The target is a restriction endonuclease from Pseudonocardia, or possibly one domain of it: MPPDPDRPRYTATVRRDGEFWLIHIPERDIYTQARFEGEVELMGRDVLAIEDDVAPDSFDLDIVYE

The starting binder is a nanobody, numbered sequentially rather than by an antibody scheme: QVQLVESGGGSVQAGGSLRLSCAASGYTDSINVMGWFRQAPGKEREGVAALSRNIDLTYYADSVKGRFTVSLDNAKNTVYLQMNSLKPEDTALYYCAAWERPYFMLRSTRPVDYWGQGTQVTVSA

This is the structural model for those sequences.
Amino acid sequence: MPPDPDRPRYTATVRRDGEFWLIHIPERDIYTQARFEGEVELMGRDVLAIEDDVAPDSFDLDIVYE
Amino acid sequence: QVQLVESGGGSVQAGGSLRLSCAASGYTDSINVMGWFRQAPGKEREGVAALSRNIDLTYYADSVKGRFTVSLDNAKNTVYLQMNSLKPEDTALYYCAAWERPYFMLRSTRPVDYWGQGTQVTVSA
């Protein structure tokens, strides 16, 4: 099992925006949206995974509601 | 399907302005994001500007902030790129892009579903 001492860590700041939840990842200055609160982590991981071309479970993501 | 057709490219001197247009046709209701990428010879295609159709969010590469403005005319299904204070390093083939997923990013082309043919912008020193 490979060591993971420096697993990347990011933040998803989240707020309600009309009928959507707006998700911002400040470290990359990218955004996505969720239709309901339950998909916030999935959407945040997906947008970051696409931005960095990595697996969506290869990093830590801190969800922060504003 | 969606087709994107760019126009408005050309040659200008440094400090000049150009306005690019991209007309969209087809099943455009599925599009969440429209924007512009560019590619200079020998370089990778890079994002320039994008806007969301669903939320009030516009998004620019750092290199063009304050000089370029992206906008949308819903009646014409047309996205524009107003380019002011042009520099020689802005010389590139400019592509209209559109995608269905609500991913607001410029460093990757992976979310892009539809591309235009490109319109050349050349800025002389």

The site spans target strands, bearing Phe20, Leu22 and Asp29 to Gln33, and a helix, bearing Met43, Val47, Ile50 and Glu51, with Arg28 and Asp53 in nearby loops. The nanobody's CDR2 meets the strands, while its CDR3 reaches both strand and helix. All structures and effects described here are predictions, untested by experiment.

The first variant, N54D/F104M, scores far below the starting design, which remains the incumbent. In the original, binder Asn54 in CDR2 only grazes target Gln33, while Phe104 in CDR3 lies against target Tyr31 and Thr32 and forms a backbone hydrogen bond with Tyr31. The variant cannot be placed reliably, so its contacts offer no explanation.

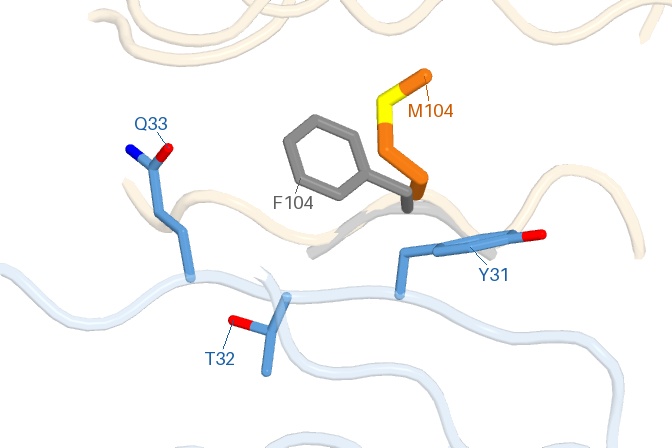
F104M near target Tyr31, Thr32 and Gln33, with the old side chain gray, the new one orange and target residues blue. The close-ups each come from a single predicted structure, whose polar contacts are dashed; the description keeps to bonds found in a majority of the models.

With S108I/P111G, computed binding goes down. Both CDR3 positions start at the fringe of the target helix. Ile108 gains contact with target Glu51, while Gly111, like the proline, hardly reaches Ile50. Glycine may make the loop too flexible, a cost that contacts would not show.

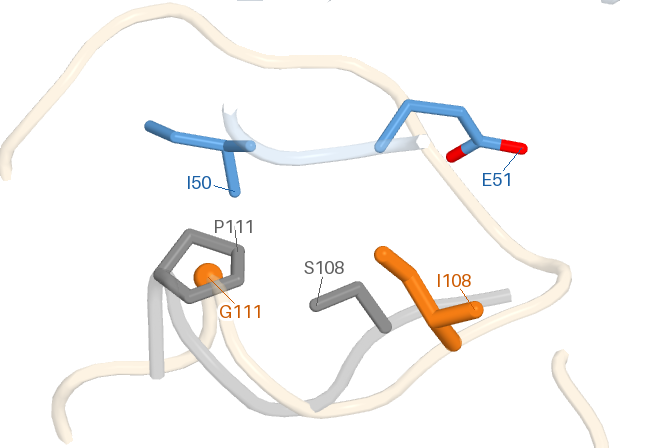
S108I/P111G beside target Ile50 and Glu51.

Y59N/R107E has a large negative predicted effect and yields no dependable pose. In the incumbent, binder Tyr59 hydrogen-bonds to the backbone of target Asp29, and Arg107 forms a salt bridge with target Glu51. Asparagine has less reach, and glutamate would probably be repelled by the acidic end of the helix.

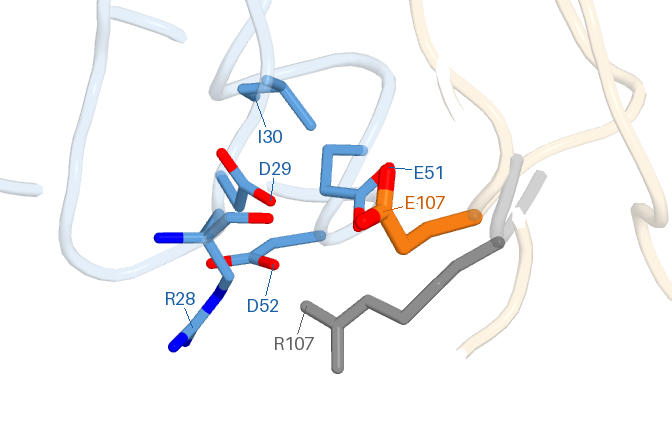
R107E laid onto the earlier design's pose, near target Arg28, Asp29, Ile30, Glu51 and Asp52.

Predicted binding is also much weaker for N32F/Y59Q/P111G. The mutations put a bulky ring in CDR1, where Asn32 just brushes target Gln33, replace the tyrosine bonded to target Asp29, and again remove the CDR3 proline. With no trustworthy complex, their effects cannot be separated.

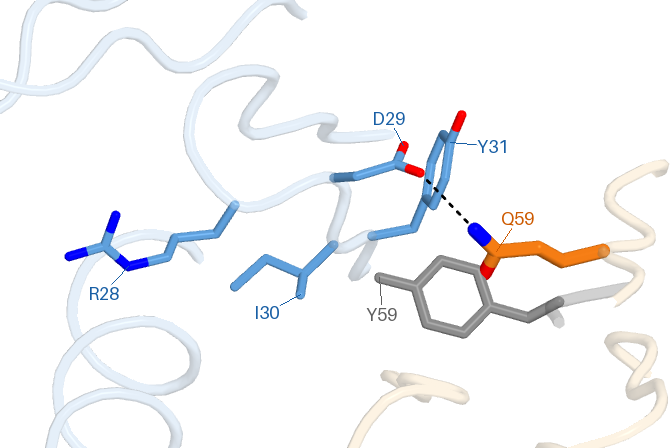
Y59Q near target Arg28, Asp29, Ile30 and Tyr31.

I55V/L57Y, in CDR2, scores below the incumbent. Val55 keeps the isoleucine's contacts with target Phe20 and Leu22 and adds Asp17, while Tyr57 rests on target Tyr31 as the leucine did. Binder Arg110 loses touch with target Ile50, but the contacts do not clearly account for the decline.

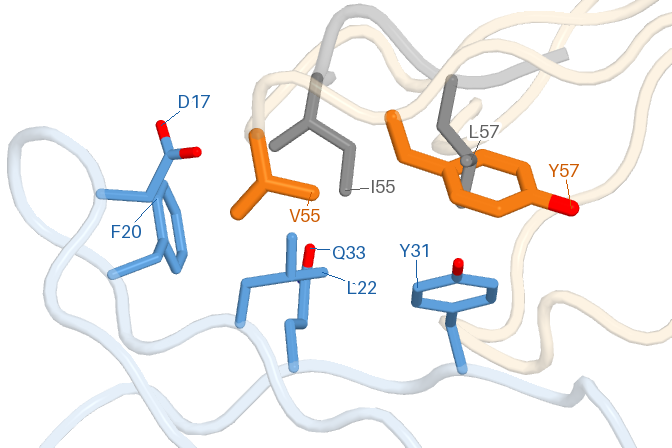
I55V/L57Y with target Asp17, Phe20, Leu22, Tyr31 and Gln33.

For L57I/F104W/S108K, computed binding goes down sharply, and the binder finds no convincing position. Binder Leu57 and Phe104 both lean on target Tyr31, so a differently branched chain and a larger ring may disturb that fit. The lysine introduced near the helix could also contribute.

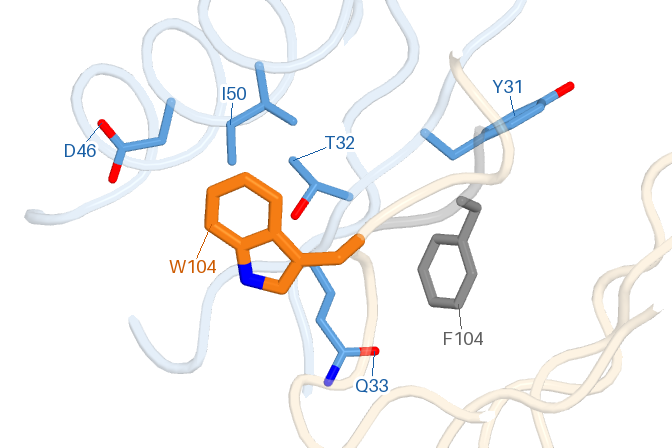
F104W laid onto the earlier design's pose, near target Tyr31, Thr32, Gln33, Asp46 and Ile50.

The predicted effect of F104I/M105I is negative. Binder Ile104 preserves the backbone bond to target Tyr31 but loses the ring's packing against Tyr31 and Thr32. Ile105 still meets the helix but, unlike methionine, misses target Ile30. Short, branched side chains seem to fit less well against this strand.

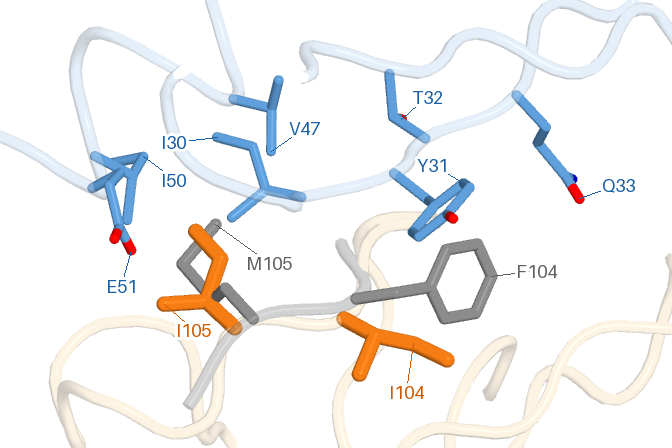
F104I/M105I among target Ile30, Tyr31, Thr32, Gln33, Val47, Ile50 and Glu51.

M105S/R107K scores above the starting design and becomes the incumbent. Binder Ser105 exchanges methionine's broad nonpolar contact for a hydrogen bond to target Glu51. Lys107 bonds to the Glu51 backbone, giving up arginine's salt bridge but also its unfavorable proximity to target Arg28. Binder Tyr103 now hydrogen-bonds to Glu51 too, and Arg101 reaches target Ile50. The small serine may let polar groups gather around the glutamate, although the two mutations share the credit.

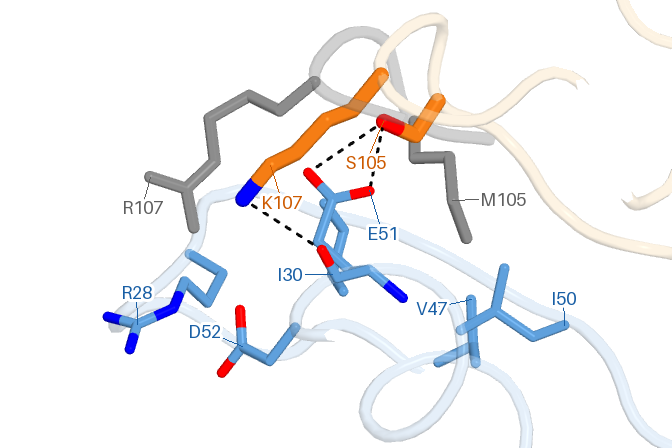
M105S/R107K with target Arg28, Ile30, Val47, Ile50, Glu51 and Asp52.

Predicted binding is weaker when I55L/S105M is applied to this new incumbent. Binder Leu55 fits more closely against target Asp17, Phe20, Leu22 and Gln33, and Met105 again covers the helix. However, the hydrogen bonds from binder positions 103 and 105 to target Glu51 disappear, as does a salt bridge from binder Arg101 to target Asp46. The added packing apparently fails to repay these losses.

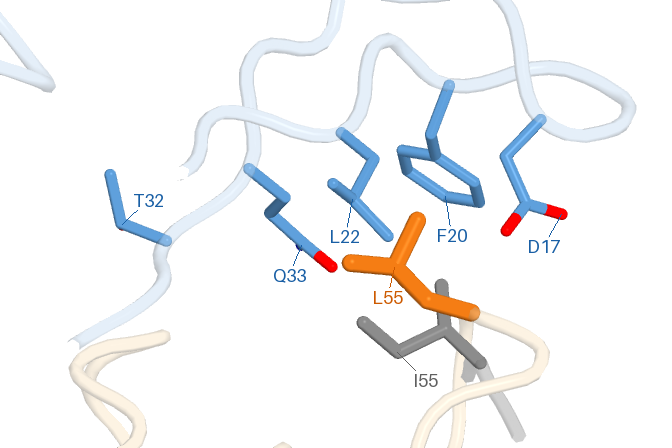
I55L near target Asp17, Phe20, Leu22, Thr32 and Gln33.

N54D/F104M is tried again, now alongside Ser105 and Lys107, and computed binding goes up, making this variant the incumbent. Binder Asp54 retains contact with target Phe20 and adds a hydrogen bond to Gln33, while neighboring Ile55 settles against target Asp17, Phe20 and Leu22. Met104 preserves phenylalanine's backbone bond and packing along the strand. The same pair scored far lower in the starting design, so its value depends on the surrounding CDR3 sequence.

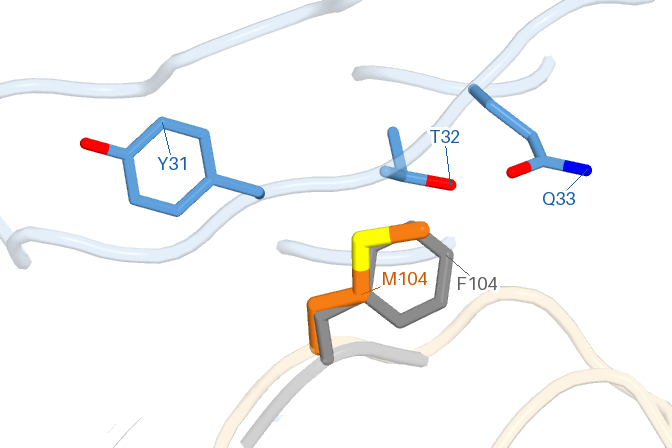
F104M with target Tyr31, Thr32 and Gln33.

L57A/Y103D falls far below the incumbent's score, with no reliable placement. Alanine removes most of the binder side chain that covers target Tyr31. Aspartate replaces a ring that spans target Val47 and Ile50 and bonds to Glu51, probably setting a negative charge against a greasy surface bordered by acids.

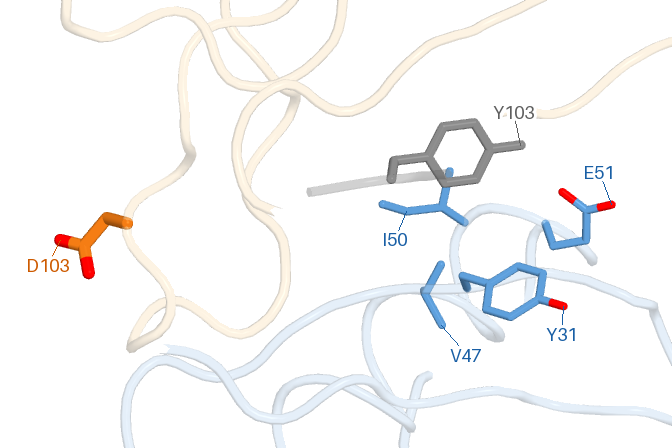
Y103D laid onto the earlier design's pose, near target Tyr31, Val47, Ile50 and Glu51.

Y103I/M104L also makes predicted binding much weaker. Binder Ile103 still touches target Val47 and Ile50 but has no hydroxyl for Glu51, and Lys107 loses its bond to that residue too. Leu104 keeps the backbone bond to target Tyr31 without methionine's packing along the strand. Hydrophobic character alone appears insufficient for this pair of positions.

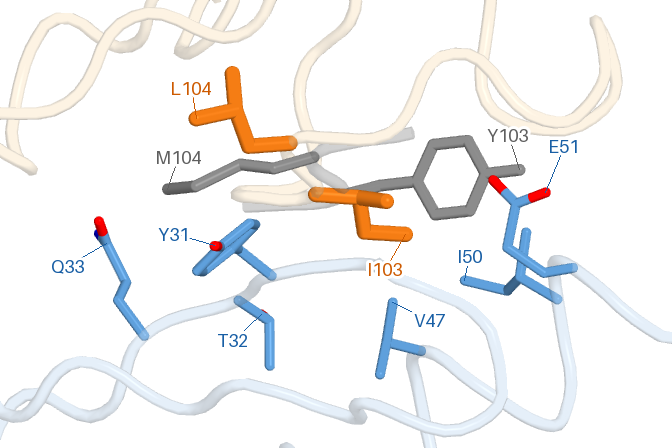
Y103I/M104L with target Tyr31, Thr32, Gln33, Val47, Ile50 and Glu51.

Repeated on the current incumbent, I55L/S105M has a strongly negative predicted effect. Binder Ile55 is already well seated here, and Ser105 touches target Ile30 while bonding to Glu51. The variant's pose is too uncertain to interpret, but losing the serine's hydrogen bond is again a plausible cost.

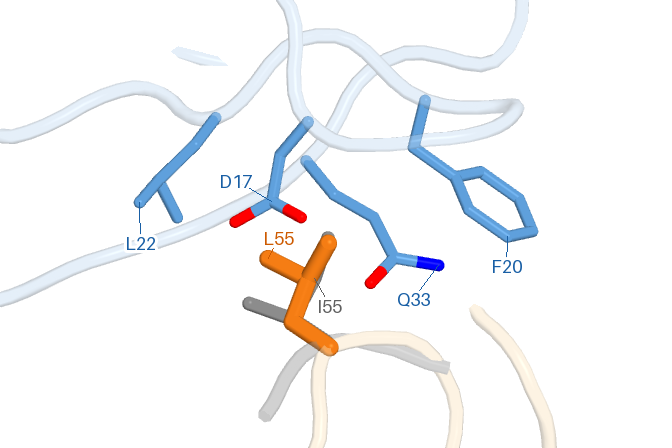
I55L laid onto the earlier design's pose, near target Asp17, Phe20, Leu22 and Gln33.

With Y103E/R110G, computed binding goes down steeply and no credible complex emerges. Another acid replaces the binder's tyrosine near target Glu51. Glycine removes the side chain of Arg110, which forms a salt bridge with target Asp53 and bonds to the Ile50 backbone. Both changes probably worsen the charge match.

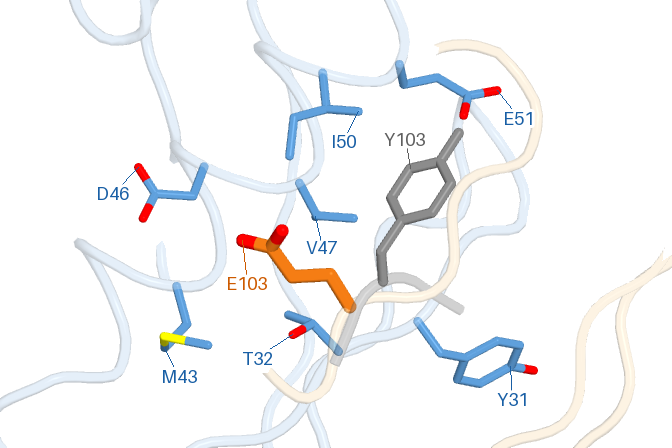
Y103E near target Tyr31, Thr32, Met43, Asp46, Val47, Ile50 and Glu51.

P102Y/S108D/R110F scores far below the incumbent and likewise lacks a settled pose. Binder Pro102 nestles against target Gln33 and Met43, with its backbone bonded to Thr32, and tyrosine may be too bulky there. The other mutations add an acid near the helix and remove the partner of target Asp53.

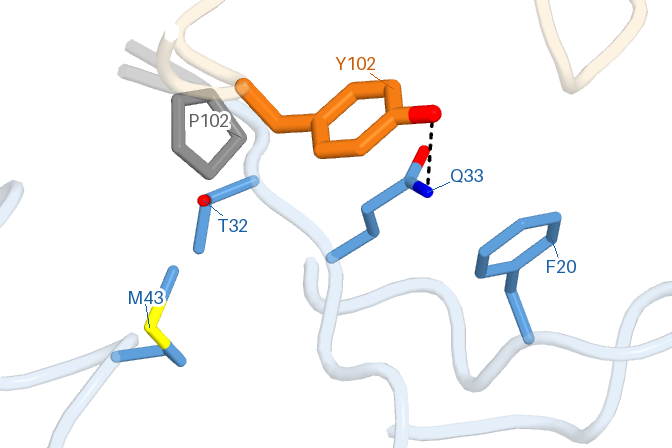
P102Y near target Phe20, Thr32, Gln33 and Met43.

Predicted binding is stronger for I55L/Y59I/K107R, which becomes the incumbent. Binder Leu55 keeps target Asp17, Leu22 and Gln33 but lets go of Phe20, and the Asp56 backbone gains a bond to Asp17. Ile59 rests on target Tyr31, whereas Tyr59 had come to only skim Arg28 and Asp29. The restored Arg107 again sits near target Arg28, but now forms a salt bridge with Asp52. These gains seem to outweigh the loss of binder Met104's contacts with target Thr32 and Gln33. Leu55 can evidently be accommodated, which points toward S105M as the likelier liability in I55L/S105M.

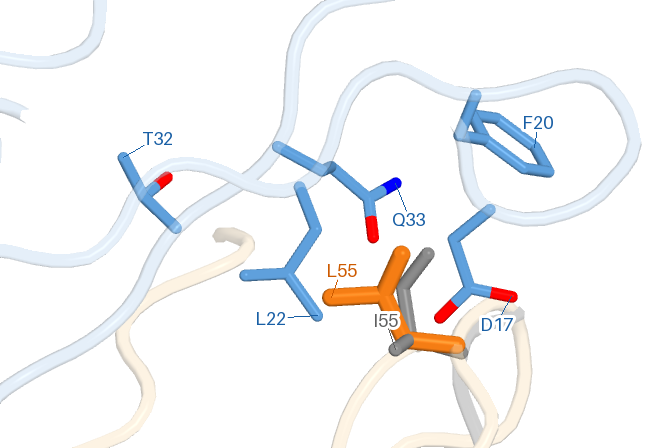
I55L near target Asp17, Phe20, Leu22, Thr32 and Gln33.

This design is the best overall, scoring far above the start with a confidently predicted interface. It carries N54D/I55L/Y59I/F104M/M105S and has this sequence: QVQLVESGGGSVQAGGSLRLSCAASGYTDSINVMGWFRQAPGKEREGVAALSRDLDLTIYADSVKGRFTVSLDNAKNTVYLQMNSLKPEDTALYYCAAWERPYMSLRSTRPVDYWGQGTQVTVSA

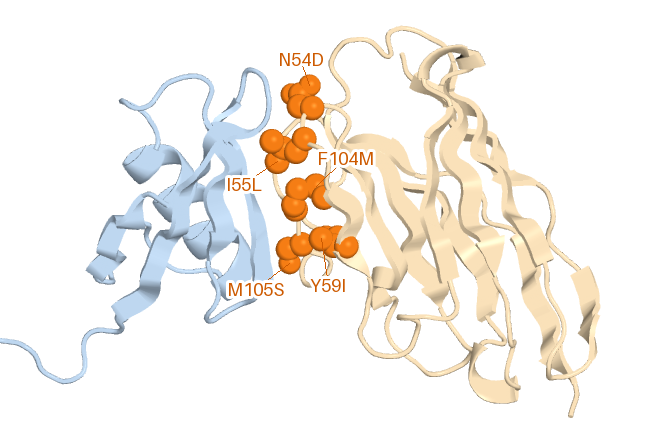
The final complex, with the target pale blue, the binder pale orange and side chains that differ from the start as orange spheres.

Along the target's strands, the predictions favor backbone hydrogen bonds backed by well-fitted side chains. Binder Pro102 bonds to target Thr32, and position 104 bonds to Tyr31, with phenylalanine or, in a suitable CDR3, methionine supplying the packing. Aliphatic residues at binder positions 55, 57 and 59 cover target Leu22 and Tyr31, while Asp54 offers a polar partner for target Gln33.

At the helix, they favor Tyr103 in the binder, with its ring on target Val47 and Ile50 and its hydroxyl at Glu51, accompanied by a small hydrogen-bonding serine at 105. Basic residues at binder positions 107 and 110 complement target Glu51, Asp52 and Asp53.

The predictions disfavor acids in the helix-facing part of CDR3, isoleucine, leucine or tryptophan at binder position 104, a return to methionine at 105, and replacement of Pro102, Tyr103, Arg110 or Pro111. Because every variant combines mutations, these preferences are inferences, and each may depend on the neighboring sequence.